Target sequence, an SRPBCC domain-containing protein from Flavobacteriales: MIGNPLIIEKQYNCTIEVLWNAISNPNAMKEWYFDVKGFELEVGNQFEFYAGEYLHECRIEDVFLYHKLVYTWTYPIYEGESEVTFLINPDKEFENYSQLKLIHDGIASFPQDDANFSRNSFEAGWEELLEISLREYVE

Starting binder, a 69-residue minibinder: DDEEEQERAFERYREVLRVLREEIKEYKRRLARSGDDEDREALEAVIEVLFEEHSYYLGLLFTGEEVNQ

Computed backbone of the complex, before any changes:
Amino acid sequence: MIGNPLIIEKQYNCTIEVLWNAISNPNAMKEWYFDVKGFELEVGNQFEFYAGEYLHECRIEDVFLYHKLVYTWTYPIYEGESEVTFLINPDKEFENYSQLKLIHDGIASFPQDDANFSRNSFEAGWEELLEISLREYVE
Amino acid sequence: DDEEEQERAFERYREVLRVLREEIKEYKRRLARSGDDEDREALEAVIEVLFEEHSYYLGLLFTGEEVNQ
Repeated sequence: MIGNPLIIEKQYNCTIEVLWNAISNPNAMKEWYFDVKGFELEVGNQFEFYAGEYLHECRIEDVFLYHKLVYTWTYPIYEGESEVTFLINPDKEFENYSQLKLIHDGIASFPQDDANFSRNSFEAGWEELLEISLREYVE
Repeated sequence: DDEEEQERAFERYREVLRVLREEIKEYKRRLARSGDDEDREALEAVIEVLFEEHSYYLGLLFTGEEVNQ
């Protein structure tokens, strides 16, 4: 195991169907996430996106409709491979809320000899996406 | 010291991201009110540029690049 996975949990005032559409529909992802290219919701599908000047290459590893999406997160010009998991569940305490758990495993496999690709950077990026952008999109 | 400089850079990126999100919202409101095809195409082009800029700064949060720029 290469370092501890980054885990972020959020609750949103929306249905699990709305939240699932936000993380699995490329038209929705363009609004809150990244402009993913080649995304089809199917195990083995490869898709890509730019974040800044960095190309990311991804492959879907697992799909459980309305509950789970897993894909790899790699950079073609760097060594290393990481994996992103989204888990969606209904909120047990609040009827109109849904839970999202983000797990990003393998961040430490990327080049760690400078400030780039740090866990802090990934946490900052995910917090912006999940607490601000996704929240605004689904609520 | 480097951690403090990185945190200041993150704060700058977040502020730019916030401004871009507000601009995107404004242009989307104008697009929703527009009925003219030429105006709609122009507004969509601006929104696309704003999303590209947003993606750029979001990428800087993930990678940590430009701390020294």

The site combined a hydrophobic pocket, lined by target F34, W73, F122, G125, W126 and L129, with neighboring loops around Y54 and F117 and the charged residues K30, E31, E128 and E136. The binder met it with two helices. All structures and outcomes here were computed, not measured in a laboratory.

## Design 1: L17R

Binder L17, in helix 1, rested against target E128. With arginine there, predicted affinity was lower, and the binder could not be placed reliably. Although arginine could in principle pair with E128, the nonpolar packing of leucine probably mattered more.

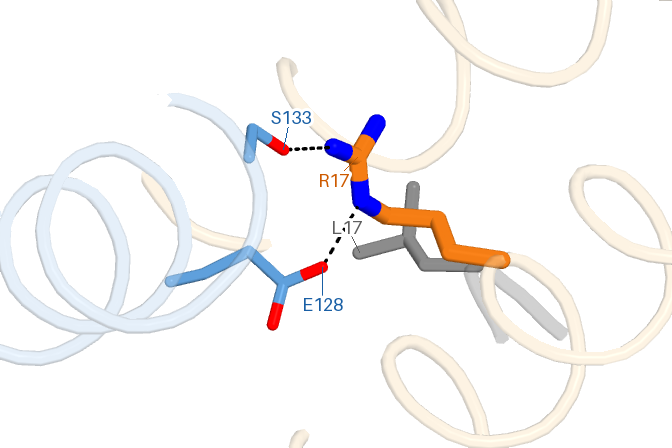
L17R near target E128 and S133, with the old side chain gray, the new one orange and target residues blue. Each close-up shows one of several predicted models, with close polar atoms joined by dashes; the text goes by what most predictions agree on, which may be fewer bonds.

## Design 2: L17D

The same leucine beside target E128 became aspartate. This design was far inferior to the start by the score, and its position on the target was uncertain. Aspartate likely both removed packing and repelled E128.

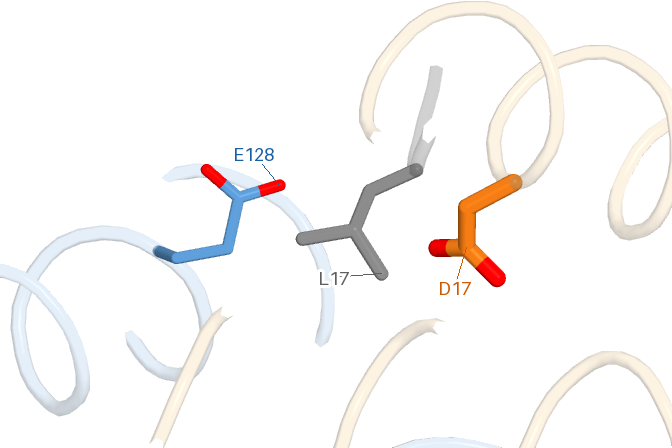
L17D beside target E128.

## Design 3: L17H+F51H+S55Q+Y56A

Besides L17 at target E128, this design changed binder F51, which touched target E31, S55, which hydrogen-bonded to the backbone of target Y50 and G52, and Y56, which lay against G52. Predicted affinity was far lower than at the start. No dependable binding arrangement emerged, and no single change could be blamed.

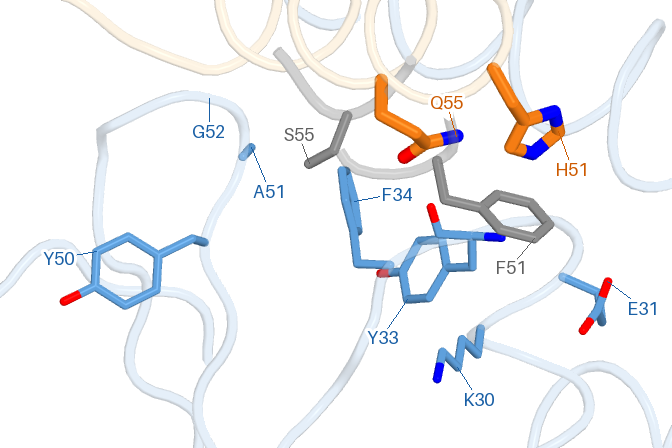
S55Q and F51H with target K30, E31, F34, Y50 and G52.

## Design 4: L58I

Binder L58, in helix 2, sat against target F34, E128 and L129. Its isomer isoleucine proved far superior by the score, making this the best design so far, and L58I was carried forward.

I58 kept the same partners, while binder Y56 gained a backbone hydrogen bond with target G52, plus packing and a hydrogen bond with E53. Isoleucine branches closer to the backbone, which may have seated the helix better against that target loop.

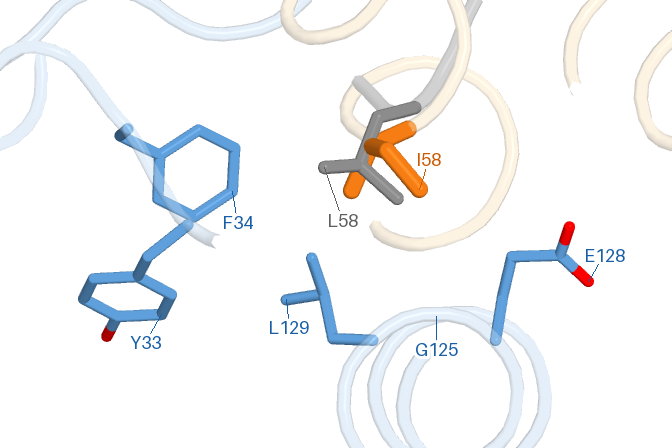
L58I among target Y33, F34, G125, E128 and L129.

## Design 5: S55N

In the best design so far, binder S55 only grazed target Y33 to D35 and Y50 to G52. Asparagine gave far lower predicted affinity. N55 met target F34 and hydrogen-bonded to the Y50 backbone, but binder Y56 and T63 lost their backbone bonds to target G52 and F117, respectively. The larger side chain probably wedged helix 2 away from those loops.

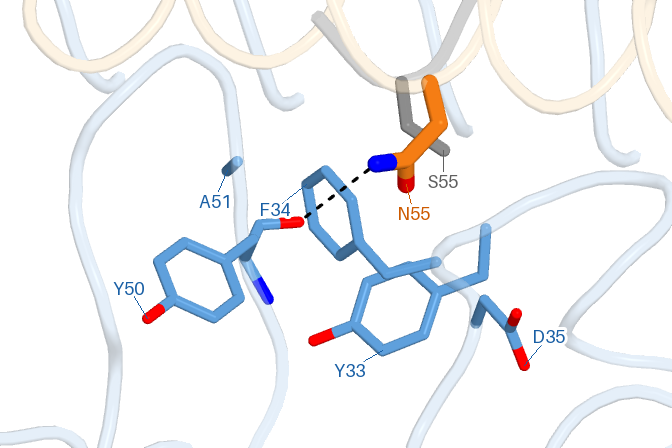
S55N with target Y33, F34, D35, Y50 and A51.

## Design 6: R21K+F51N+I58A+G59D

Binder R21 formed a salt bridge with target E128 and touched I132, while binder F51 leaned on target K30 and E31. Binder I58 covered target F34, E128 and L129, and binder G59 skimmed target A51 and G52. The combination was far inferior by the score. The binder shifted to another orientation, in which none of the new residues held a stable contact. Lost hydrophobic bulk was a plausible cause, though the changes were not separated.

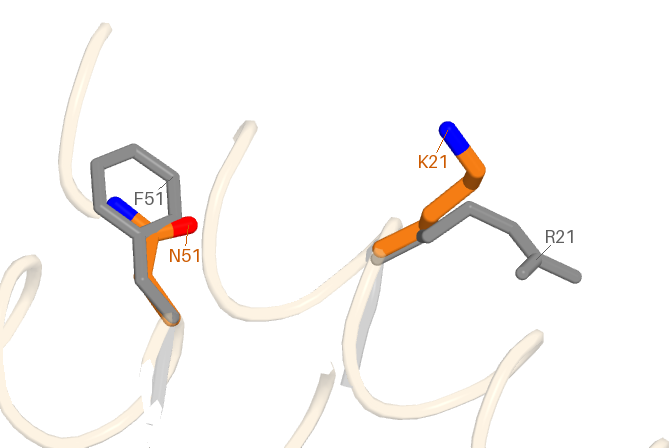
R21K and F51N, with the old binder superimposed on the new pose and no target residue near enough to draw.

## Design 7: F62W

Binder F62 reached from helix 2 into the hydrophobic pocket, touching target F34, W73, F122, G125, W126 and L129. With tryptophan, predicted affinity was far lower. The binder had no reliable placement, suggesting that the larger ring did not fit.

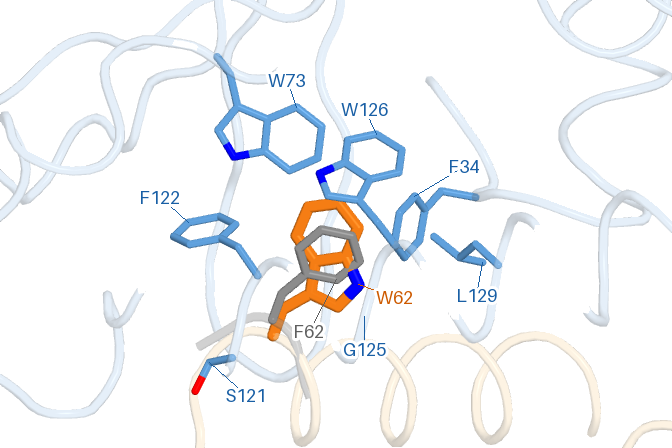
F62W among target F34, W73, F122, W126 and L129.

## Design 8: R14N

Binder R14, in helix 1, made a salt bridge with target E128 in the best design so far. The asparagine variant was far inferior by the score. N14 scarcely reached E128, so the length and positive charge of arginine were probably what the position needed.

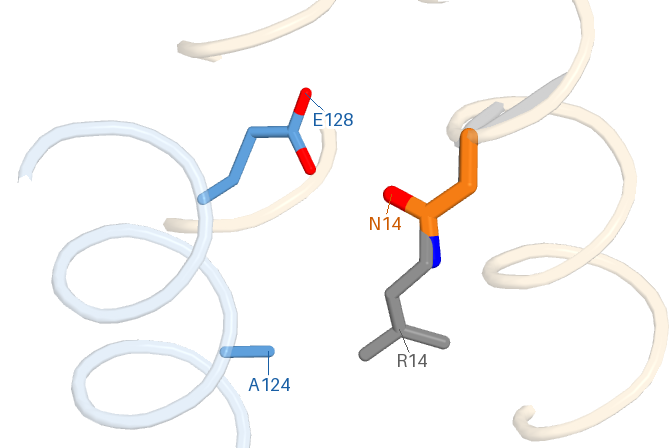
R14N near target A124 and E128.

## Design 9: G59Q

Binder G59, in helix 2, made only glancing contact with target A51 and G52. Glutamine left predicted affinity about the same and was not kept. Q59 packed against target A51 and Y54, and binder F51 and S55 found new contacts. These gains were apparently offset by losses, including the salt bridge from binder E48 to target K30 and the backbone bond from binder Y56 to target G52.

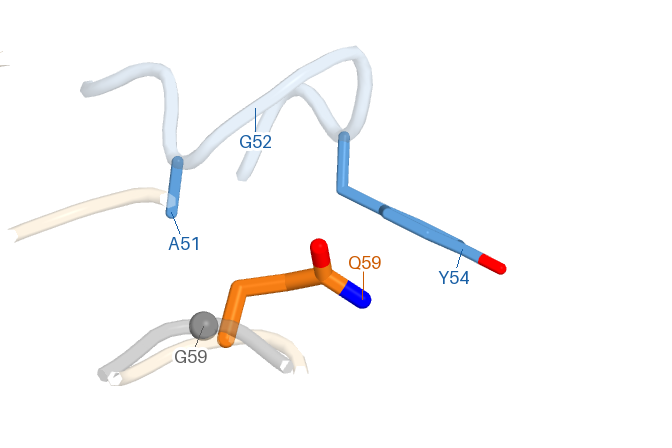
G59Q beside target A51, G52 and Y54.

## Design 10: T63S

At the end of helix 2, binder T63 touched target Y54 and F117 and shared a backbone hydrogen bond with F117. Serine was superior by the score, so T63S joined L58I in the best design so far. S63 made the same contacts, which therefore did not explain the gain. Removing threonine's methyl group may have eased the local fit.

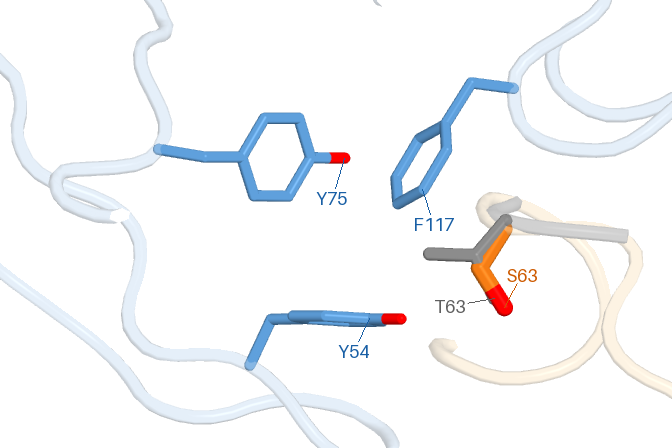
T63S with target Y54, Y75 and F117.

## Design 11: K25F

Binder K25, in helix 1, formed a salt bridge with target E136. The phenylalanine variant was comparable by the score, and lysine stayed. F25 found no lasting contact, suggesting that this salt bridge contributed little, unlike that of binder R14.

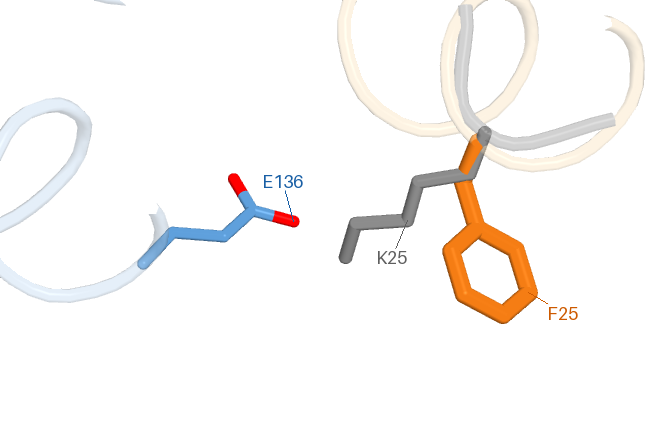
K25F near target E136.

## Design 12: E48N+S55F+Y56N+F62D

Along helix 2, binder E48 paired with target K30, S55 now touched target F34, Y56 held target G52 and E53, and F62 filled the pocket. Changing all four made predicted affinity far lower, and no trustworthy complex was obtained. Burying aspartate in a hydrophobic pocket would be costly, but the other changes could also have contributed.

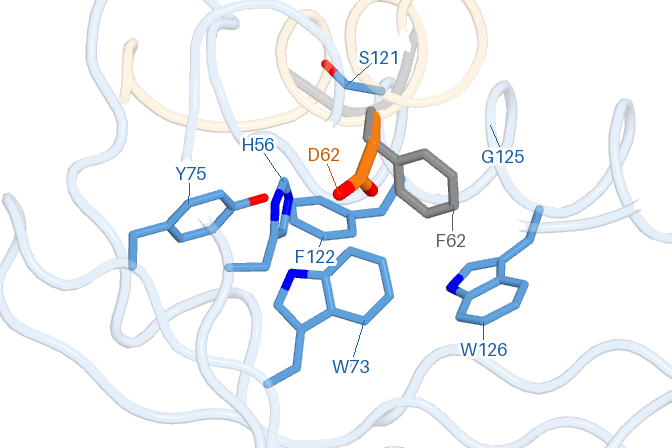
F62D, superimposed on the earlier design's pose, with target H56, W73, Y75, F122 and W126.

## Design 13: F62T

Here only binder F62, enclosed by the target's pocket, was replaced. Threonine was far inferior by the score and left the binder's placement unresolved. A small polar side chain presumably could not fill the space. Together with F62W, this pointed to a pocket sized for phenylalanine.

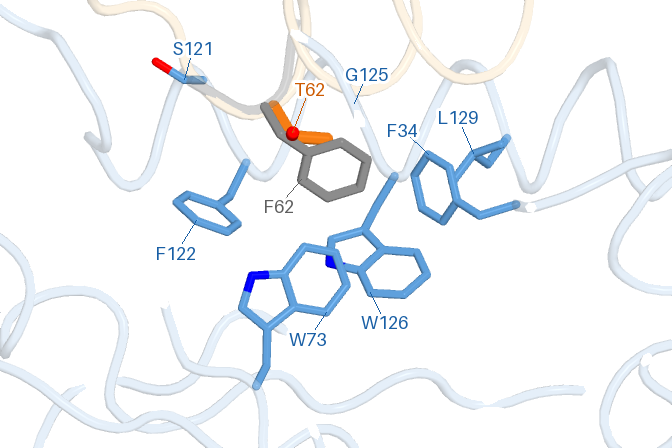
F62T, superimposed on the earlier design's pose, with target F34, W73, F122, W126 and L129.

## Design 14: S63G

Binder S63 lay against target Y54 and F117 and bonded to the F117 backbone. Predicted affinity was far lower with glycine. The G63 backbone bonded to target N116 and S121 instead. Binder H54 gained a hydrogen bond to target S133, but binder E65 lost its hold on target Y54, and binder Q6 its bond to target A115. Glycine's flexibility and lack of a side chain probably let the helix end slip.

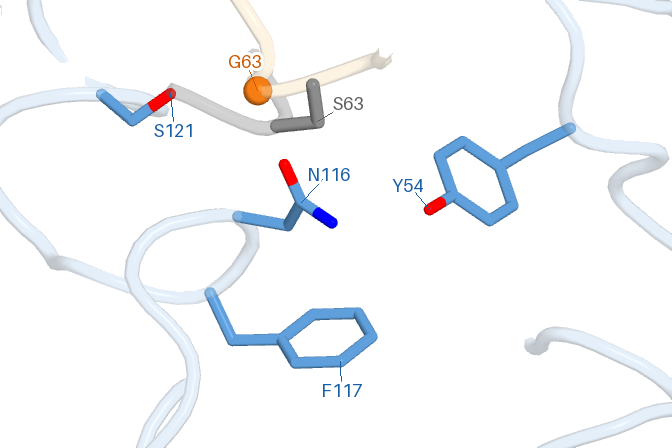
S63G with target Y54, N116, F117 and S121.

## Design 15: G59F

Binder G59, still just brushing target A51 and G52, became phenylalanine. The result was inferior by the score. F59 reached target A51, Y54, H56, Y75 and F117, yet binder R14 and E48 lost their salt bridges and Q6 its hydrogen bond. As with glutamine, added bulk seemed to buy local packing at the expense of contacts elsewhere.

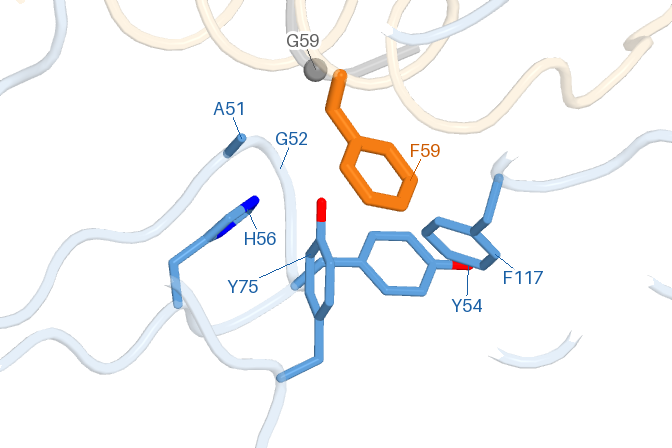
G59F among target A51, G52, Y54, H56, Y75 and F117.

## Design 16: E11A+L20I+E52N+S55A

Binder E11, L20 and E52 had no consistent target contact, while S55 rested on target F34. Predicted affinity was higher, and all four changes were kept. A11 and I20 still made no steady contact, N52 grazed target D35, and A55 lightly touched target Y33, F34, A51 and G52. Binder H54 gained a hydrogen bond to target S133. Small, helix-favoring alanine may have suited position 55, but no change was tested alone.

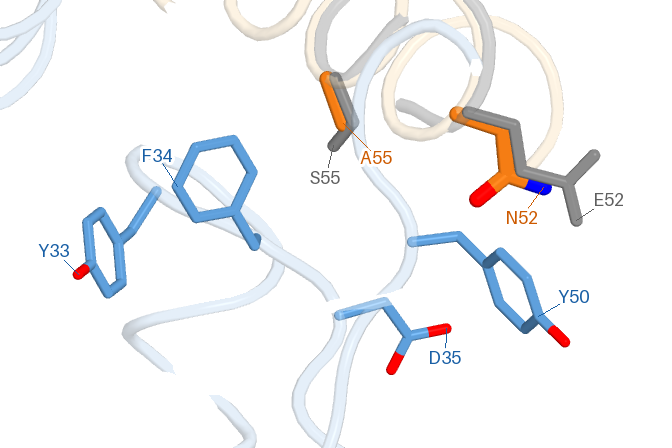
S55A and E52N with target Y33, F34, D35 and Y50.

## What the target wants

Design 16 was the best overall, far superior to the start by the score, with a confidently predicted interface. It carried E11A+L20I+E52N+S55A+L58I+T63S.

Final sequence: DDEEEQERAFARYREVLRVIREEIKEYKRRLARSGDDEDREALEAVIEVLFNEHAYYIGLLFSGEEVNQ

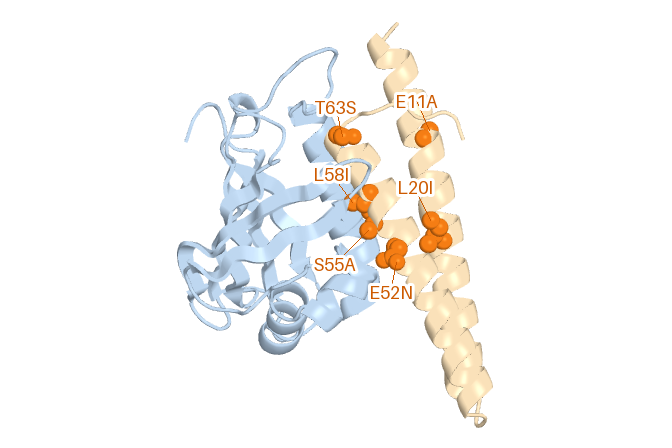
The final complex, with the target pale blue, the binder pale orange and side chains that differ from the start as orange spheres.

The predictions favor a closely fitted hydrophobic center on the binder: phenylalanine at 62 in the pocket, isoleucine at 58 against target F34 and L129, and leucine at 17 beside target E128. They also favor arginine at 14 to pair with E128, and serine at 63 against target Y54 and F117. Binder Y56 holds the target loop at G52 and E53, and binder R21, E48 and F51 meet charged target residues, although none of these four was changed alone. The salt bridge of binder K25 appears dispensable.

The predictions disfavor a charge at binder position 17, a larger ring or small polar residue at 62, and glycine at 63. Positions 55 and 59 are best kept small, since extra bulk there brought new contacts but disrupted others, with no gain in predicted affinity.